A protein surface that mixes exposed hydrocarbon with charged groups poses a chemical problem for a binder. Burying the nonpolar patches is favorable, but doing so can strip water from neighboring charges, which then need other partners. The surface here belonged to a DUF6966 domain-containing protein from the Brucella/Ochrobactrum group, and the binder was an antibody Fv. Every structure and outcome described here was computed, and none was measured.

Target sequence: MHPDLATLCSDVDKIVAILRTHNVHGWASVLEKGASEIRLSDFHGVIRILHCYGGMGTLNDIIIYEQDGRLFDALRTRIYQKADAIRAEENTIARAGFNPLT

Starting binder: VH: QVQLQESGGGLVQPRGSLKLSCAASGFTFQFYNMNWVRQAPGKGLEWVARILSEENGGATYYADSVRDRFTISRDDSQSMLYLQMNNLKTEDTGIYYCVRIFGRLSKDYWGQGTTLTVSS VL: DIQLTQSPSSLAVSAGEKVTMNCKSSQNVLLSTSKKIFLAWYRQKPGQSPKLLIYWASIRQSGVPDRFTGSGSGTDFTLTISSVQAEDLAVYYCKQGAKGWTFGGGTKLEIK

Predicted complex (target, then binder):
Amino acid sequence: MHPDLATLCSDVDKIVAILRTHNVHGWASVLEKGASEIRLSDFHGVIRILHCYGGMGTLNDIIIYEQDGRLFDALRTRIYQKADAIRAEENTIARAGFNPLT
Amino acid sequence: QVQLQESGGGLVQPRGSLKLSCAASGFTFQFYNMNWVRQAPGKGLEWVARILSEENGGATYYADSVRDRFTISRDDSQSMLYLQMNNLKTEDTGIYYCVRIFGRLSKDYWGQGTTLTVSS
Amino acid sequence: DIQLTQSPSSLAVSAGEKVTMNCKSSQNVLLSTSKKIFLAWYRQKPGQSPKLLIYWASIRQSGVPDRFTGSGSGTDFTLTISSVQAEDLAVYYCKQGAKGWTFGGGTKLEIK
Repeated sequence: MHPDLATLCSDVDKIVAILRTHNVHGWASVLEKGASEIRLSDFHGVIRILHCYGGMGTLNDIIIYEQDGRLFDALRTRIYQKADAIRAEENTIARAGFNPLT
Repeated sequence: QVQLQESGGGLVQPRGSLKLSCAASGFTFQFYNMNWVRQAPGKGLEWVARILSEENGGATYYADSVRDRFTISRDDSQSMLYLQMNNLKTEDTGIYYCVRIFGRLSKDYWGQGTTLTVSS
Repeated sequence: DIQLTQSPSSLAVSAGEKVTMNCKSSQNVLLSTSKKIFLAWYRQKPGQSPKLLIYWASIRQSGVPDRFTGSGSGTDFTLTISSVQAEDLAVYYCKQGAKGWTFGGGTKLEIK
């Protein structure tokens, strides 16, 4: 697996563990499915992760308290940044006459 | 498991037409940009055309050698990729591969190819 | 337009020998957004479709034996096979993806 996808999946595994420890199972399951799809070389996993972010009622509304809170906030931000960068670069490659990387 | 299966190749006279198909399975086809790559007998590889996913705007791109003669299209509900080839020339002869490449970050998948022969 | 020139065009070696083949691009093959090297190597065995060996110039695809090593930067790239096996009989292609897709002309490897 490409390093960028591997680090994204690793961060997702970490945030899923925090979410499950704090009984946030709905978002944990969606993120797990996204990471699973990426591990199977399915780009839909990147899109699924990005769809966890947005306005009201999304992963952005979740607050984790105590010692896990800072790590959760950092992981949430980093996961979005990595997933968005992957999607943005793919779009740039495809539109600028670049072929996708093999 | 990911599979790509091309079909529709054959023998065609110059200036004829033919439509290639590629059946995709084992992945969420609608989210992928798809490509056709060809290989003339005893020659190297040449990219032919690309179609973006709807998520990426659905744009199509063509090599200069096939522009205005070939049309790439897709049917996401059936997980099918197509290449309509018109006004065929002998230099279009070769094996045509359906190719899914996940940009910079993924394992690529190539079909087994389908053979087009353009001969009088 | 980025042109890729492969050398040699063909070579023949005995099993167990080390093989080095080269790919030279007319300009750098960096992806503008990430500055990653968009250079890949493919192996095409007789009668088969191309198979990815190396991407990002130096990263082996899953399932590719350790004897295959990709290296290089800028415009000069190398594929090395440290101990050639009989199954390595193939044509090897480099490919850039930084500006459209361009393939090299190939290096044909024969086993004596």

Binder residues are marked HC for the heavy chain or LC for the light chain, and numbering runs sequentially along each chain, without an antibody numbering scheme. Each step was compared with the parent, the best design up to that point.

Step 1 was HC L105I, in CDR-H3, where the leucine lay against target L5. The isoleucine form was predicted to grip the target less tightly and was not kept. It could not be placed reliably on the target. Isoleucine branches closer to the backbone than leucine, which may have disturbed the loop.

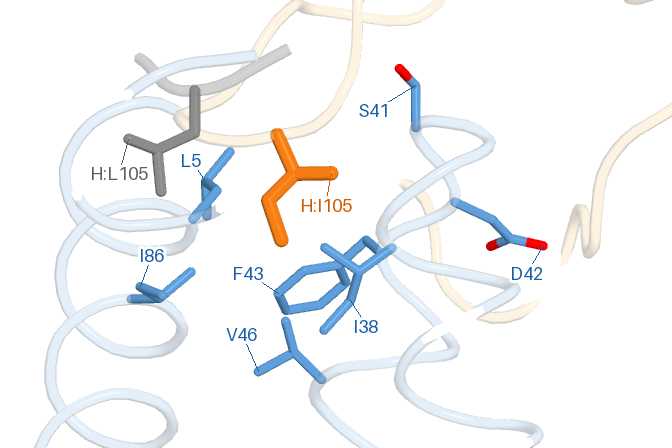
HC L105I near target L5, S41 and F43, with the old side chain gray, the new one orange and target residues blue. In every panel, a dashed line is a polar contact in that particular model; only those that persist from model to model count as bonds in the text.

Step 2 combined HC S106T/LC L31N. The serine had no lasting target contact, while the CDR-L1 leucine rested on target E89 and I93. The mutant was expected to bind far less avidly than the parent. Its position on the target was uncertain. An amide is a poor partner for isoleucine, but either edit could have been responsible.

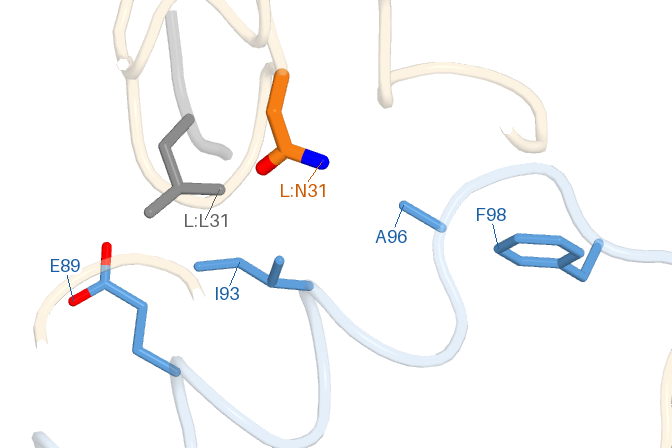
LC L31N with target E89, I93, A96 and F98.

Step 3 paired HC N33G/LC A98S. The CDR-H1 asparagine only grazed target A94, and the CDR-L3 alanine made no consistent contact. The parent was predicted to remain the better binder. No dependable binding geometry emerged, and such sparse original contacts did not explain the loss.

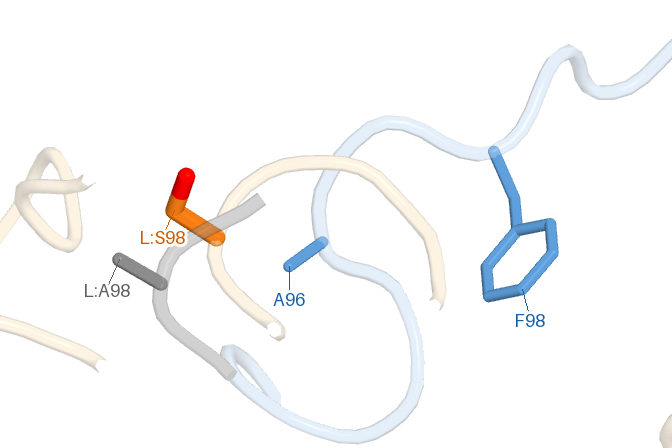
LC A98S with target A96 and F98.

Step 4 introduced HC S106Y/LC K95L, at CDR3 positions that both lacked steady contact with the target. Binding was predicted to weaken, though with some doubt, and the parent stayed. The complex was poorly defined, so any explanation, such as altered loop support, remained conjecture.

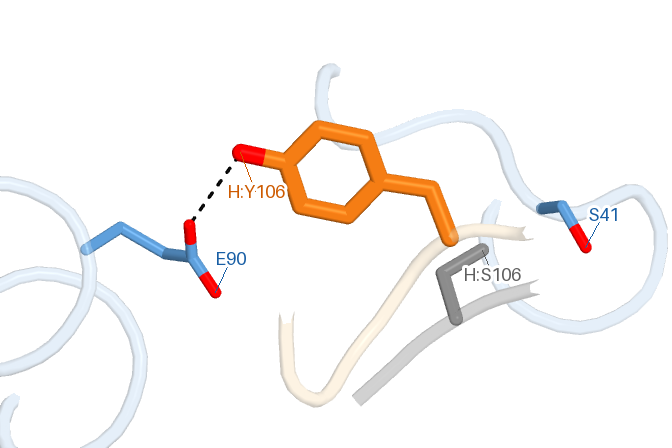
HC S106Y with target S41 and E90.

Step 5 was HC F31R, replacing a CDR-H1 ring that lay on target H44 and I47. The model indicated impaired binding. It offered no trustworthy arrangement for the variant. A large positive side chain may have been ill suited to this partly nonpolar patch, particularly with target R48 nearby.

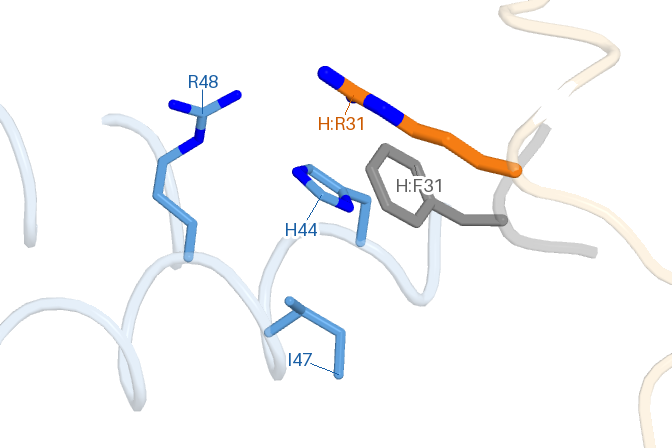
HC F31R with target H44, I47 and R48.

Step 6 joined HC F31Y/LC F38G. The HC ring contacted target H44 and I47, and the LC ring, in CDR-L1, contacted target I93. The variant was predicted to bind less avidly than the parent. Its docking was unresolved. Tyrosine preserves a ring whereas glycine removes one, making the LC edit the more natural suspect, although this step could not separate them.

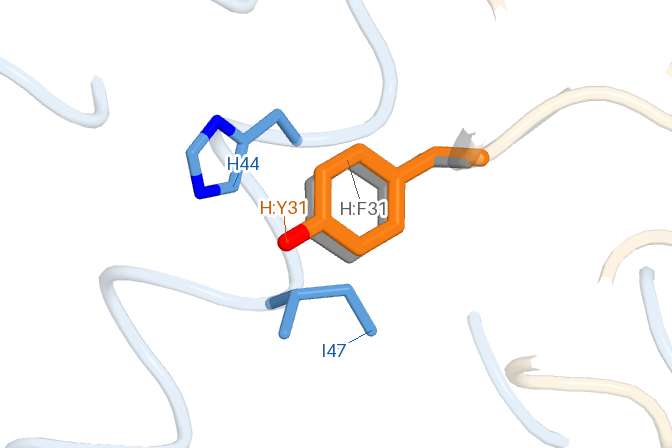
HC F31Y with target H44 and I47.

Step 7 was HC S106R/LC G97V. The serine had no regular target partner, and the CDR-L3 glycine just brushed target I93. This form was predicted to grip far less tightly. No convincing complex was obtained. Both edits added bulk to loops, so crowding was possible, but the contacts gave no answer.

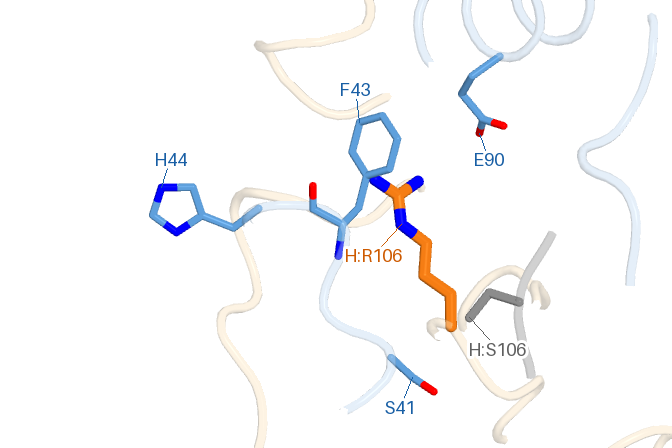
HC S106R, with the variant laid onto the parent's pose, beside target S41, F43, H44 and E90.

Step 8 made the single edit LC F38V, shrinking the side chain that met target I93. The mutant was expected to bind less avidly than the parent. It too lacked a reliable placement. Together with the earlier glycine variant, this suggested that the position needed the reach or breadth of the ring, and that hydrophobicity alone was insufficient.

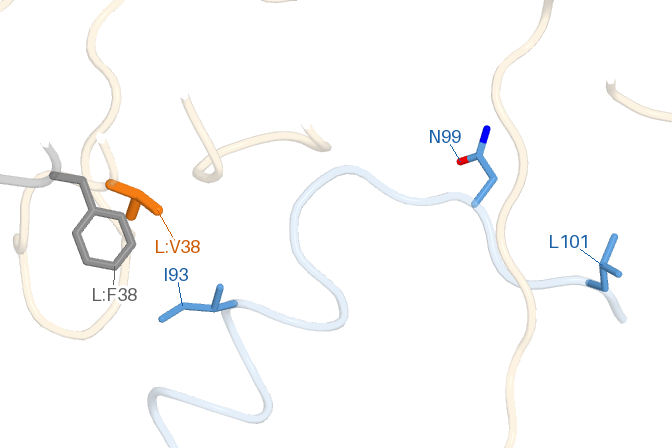
LC F38V with target I93, N99 and L101.

Step 9 was HC Y32H, in CDR-H1. The tyrosine packed against target D42 and F43, and hydrogen-bonded to the D42 side chain and the backbone of S41, D42 and F43. The variant was predicted to outperform the parent by a large margin and became the new parent. Histidine retained the packing and the bond to the F43 backbone, while HC T28 gained a hydrogen bond to target H44. The smaller ring perhaps let the loop seat better, even though it gave up hydrogen bonds of its own.

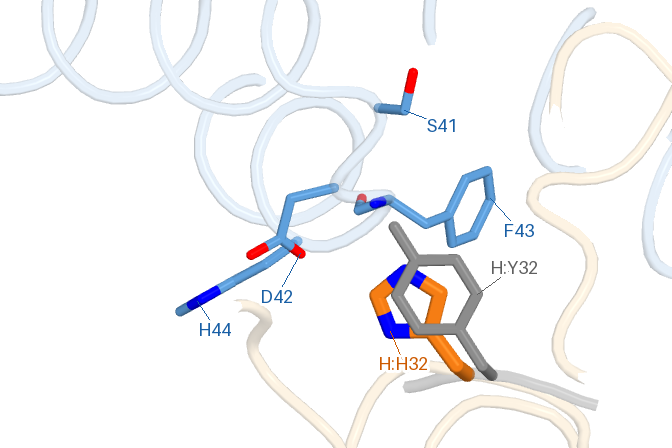
HC Y32H with target S41, D42, F43 and H44.

Step 10 introduced HC F31S, removing the ring from target H44 and I47. Predicted binding stayed about the same, and the edit was not adopted. Serine lost I47 but still touched H44 and now hydrogen-bonded to it. Elsewhere, HC T28 lost its bond to target H44, HC N56 its bond to N91, and HC F102 its packing on D42. The new polar contact may have offset these losses.

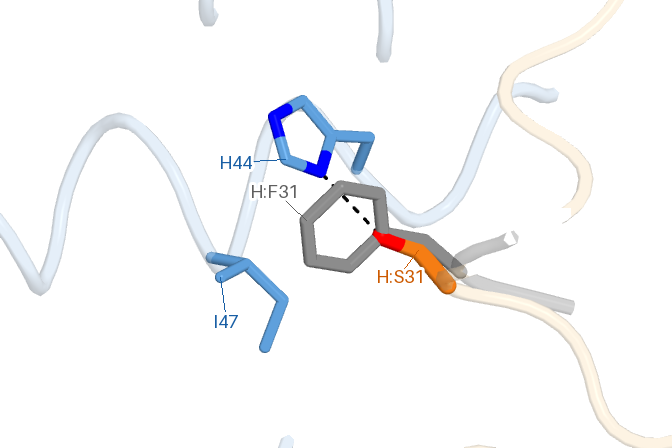
HC F31S with target H44 and I47.

Step 11 combined HC T28Y/HC R100S. The CDR-H1 threonine hydrogen-bonded to target D42 and H44, and the CDR-H3 arginine to the backbone of target S41. The model indicated severely impaired binding. Tyrosine lay across target E37, D42 and H44 and kept the main-chain bond to D42, but the side-chain bonds disappeared, and serine had no stable target contact. Losing polar anchors at both positions was a plausible cause, with neither edit isolated.

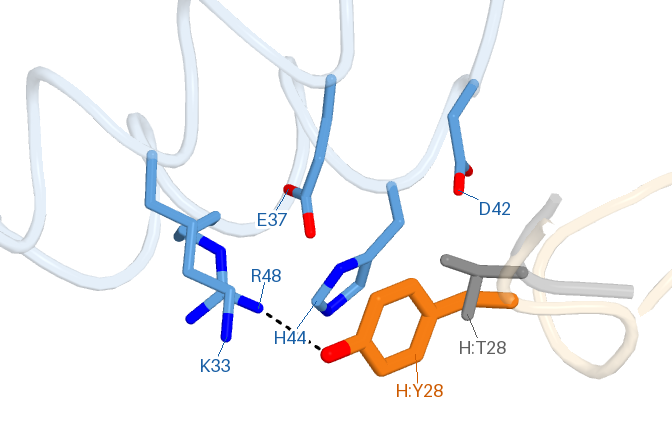
HC T28Y with target E37, D42 and H44.

Step 12 was HC T28S/HC R104L. The threonine bonded to target D42 and H44, while the CDR-H3 arginine packed on target H2, I86 and E89 and formed salt bridges with D4 and E89. The variant was predicted to bind more avidly than the parent, and both edits were carried forward. Serine preserved the threonine's contacts. Leucine gave up the salt bridges but extended the packing to target E90 and I93, and its backbone hydrogen-bonded to E90. Exposed salt bridges often contribute little because water competes for both charges, so added burial may have been worth more, although the serine could also have helped.

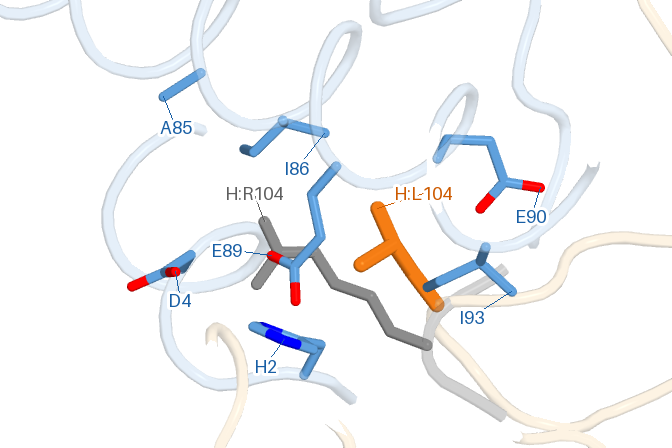
HC R104L with target H2, D4, I86, E89, E90 and I93.

Step 13 paired HC G57D/LC T33S. The CDR-H2 glycine skimmed target R95, and the CDR-L1 threonine touched and hydrogen-bonded to target E89. This form was predicted to grip about as tightly as the parent, which was retained. Aspartate formed no salt bridge with R95, and serine left E89, only brushing target T92. HC N56 lost hydrogen bonds to target N91 and R95, while HC Y61 gained one to R95 and HC L52 picked up target A94. The exchanges apparently balanced.

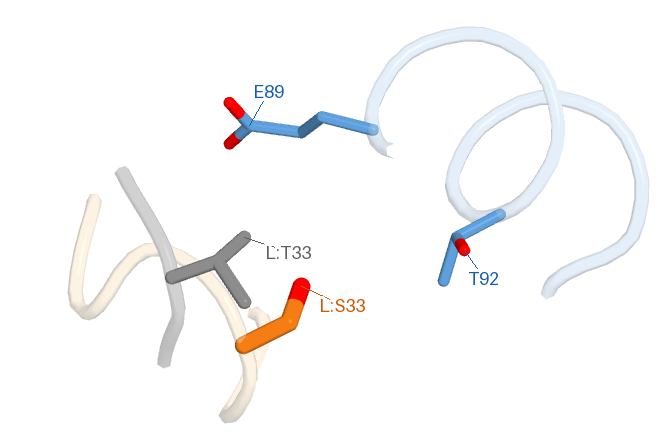
LC T33S with target E89 and T92.

Step 14 was HC L52D/HC G103S. The CDR-H2 leucine leaned on target R95, and the CDR-H3 glycine bonded through its backbone to target E90. The mutant was expected to bind far less avidly than the parent. Aspartate scarcely reached R95, and HC N56 lost a bond to that residue, while serine kept the E90 bond and added contact with target I93. Trading packing for an unpaired charge may have been costly, as may restricting a flexible glycine.

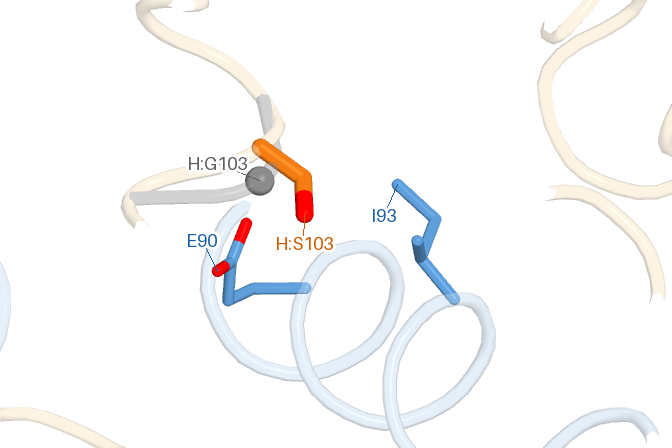
HC G103S with target E90 and I93.

Step 15 combined HC N56Y/HC L105S. The CDR-H2 asparagine hydrogen-bonded to target N91 and R95, and the leucine contacted target M1, H2, L5 and S41. The variant was predicted to outperform the parent and replaced it. Tyrosine spread over target F43, R87, E90 and N91, bonded to the R87 backbone and kept the main-chain bond to R95. Serine exchanged the leucine's packing for a hydrogen bond to target S41. Target D42 also switched its hydrogen bonding from HC S28 to HC H32. The broad aromatic contact was a plausible source of the gain, but neither edit was tested alone. Set beside step 1, the result suggested that shape mattered more than hydrophobicity at HC 105.

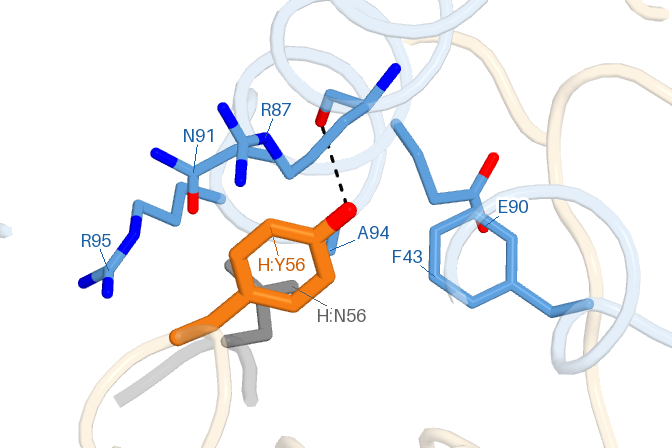
HC N56Y with target F43, R87, E90, N91 and R95.

Step 16 introduced HC F31L/LC Y55Q. The phenylalanine covered target H44 and I47, while the framework tyrosine had only glancing contact with target M1. Binding was predicted to weaken. Leucine kept the ring's partners, but glutamine made no lasting contact, LC W56 lost target M1, and HC H32 lost its hydrogen bond to target D42. Since even serine had been tolerated at HC 31, the tyrosine may have mattered as support for LC W56, though that was not isolated.

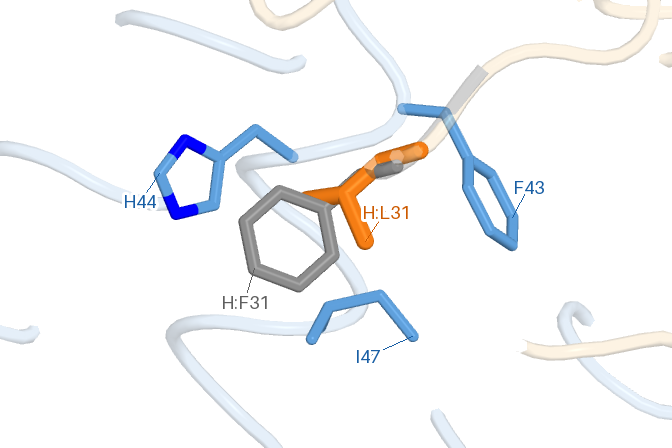
HC F31L with target F43, H44 and I47.

Step 17 was HC Y109F, removing a hydroxyl from a CDR-H3 residue that hardly met target L40. The model indicated essentially unaltered binding, and the parent stood. Phenylalanine had no persistent target contact, and LC K99 lost its packing on target G97. The hydroxyl appeared to contribute little.

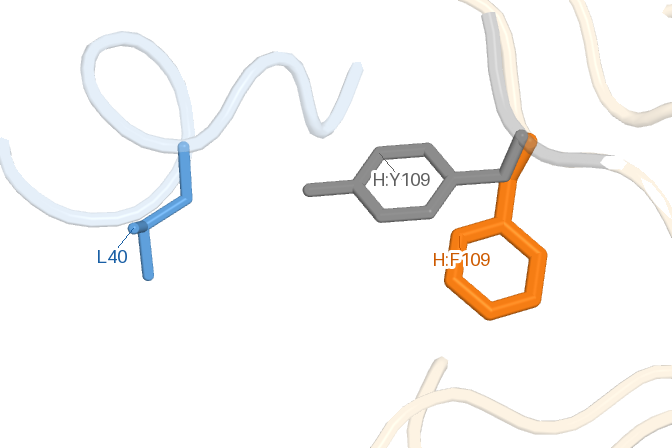
HC Y109F with target L40.

Step 18 made HC F31Y alone, at the ring lying on target H44 and I47. The variant was expected to bind about as well as the parent and was not kept. Tyrosine reproduced the packing without adding a hydrogen bond. This pointed toward LC F38G as the liability in step 6, although the parent had changed since then.

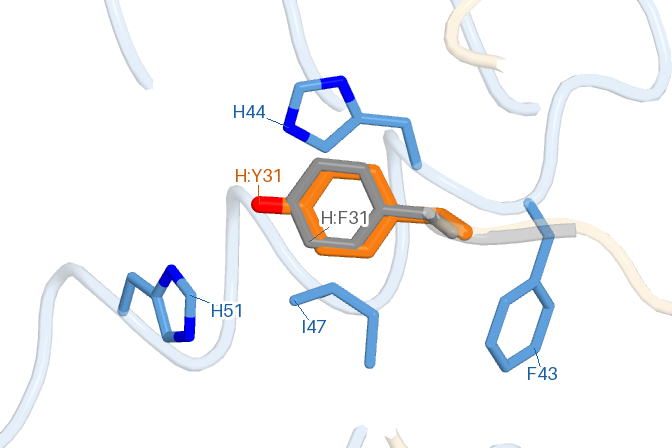
HC F31Y with target F43, H44, I47 and H51.

The best design overall came from step 15 and carried HC T28S/Y32H/N56Y/R104L/L105S, with the LC unchanged. It was predicted to bind far better than the starting design, and its interface was modelled with confidence.

Final binder: VH: QVQLQESGGGLVQPRGSLKLSCAASGFSFQFHNMNWVRQAPGKGLEWVARILSEEYGGATYYADSVRDRFTISRDDSQSMLYLQMNNLKTEDTGIYYCVRIFGLSSKDYWGQGTTLTVSS VL: DIQLTQSPSSLAVSAGEKVTMNCKSSQNVLLSTSKKIFLAWYRQKPGQSPKLLIYWASIRQSGVPDRFTGSGSGTDFTLTISSVQAEDLAVYYCKQGAKGWTFGGGTKLEIK

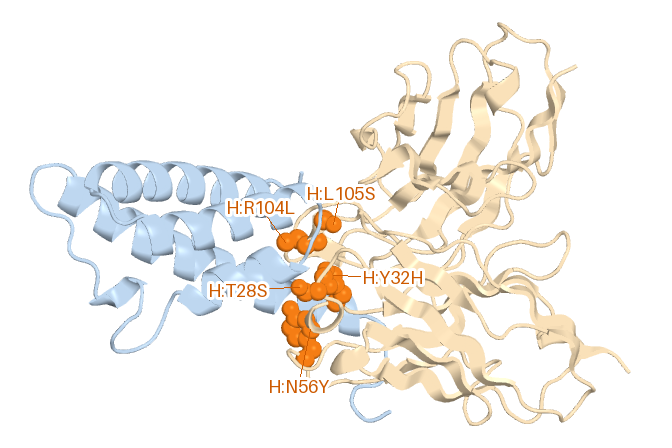
The whole final complex, with the target pale blue, the binder pale orange and side chains that differ from the start as orange spheres.

The predictions favored compact polar side chains along target S41 to H44: histidine at HC 32, the clearest single improvement, and serine or threonine at HC 28. HC R100 bonded to the target S41 backbone, and HC S105 also bonded to that residue. HC 31 accepted phenylalanine, tyrosine or serine, whereas arginine was disfavored.

Along the target helix from I86 to R95, the favored designs supplied nonpolar and aromatic surface, through HC L52, Y56, F102 and L104 and LC L31 and F38, with the backbones of HC G103 and L104 bonding to target E90. The preferences at HC 28, 56, 104 and 105 rested on paired edits and were correspondingly less certain.

The predictions argued against shrinking LC F38 or placing isoleucine at HC 105. More tentatively, they disfavored enlarging HC S106, making HC L52 or LC L31 polar, replacing LC Y55, and removing the hydrogen bonds of HC 28 and HC 100 together. Despite the target's exposed charges, they favored close packing and well-placed hydrogen bonds over adding opposite charges.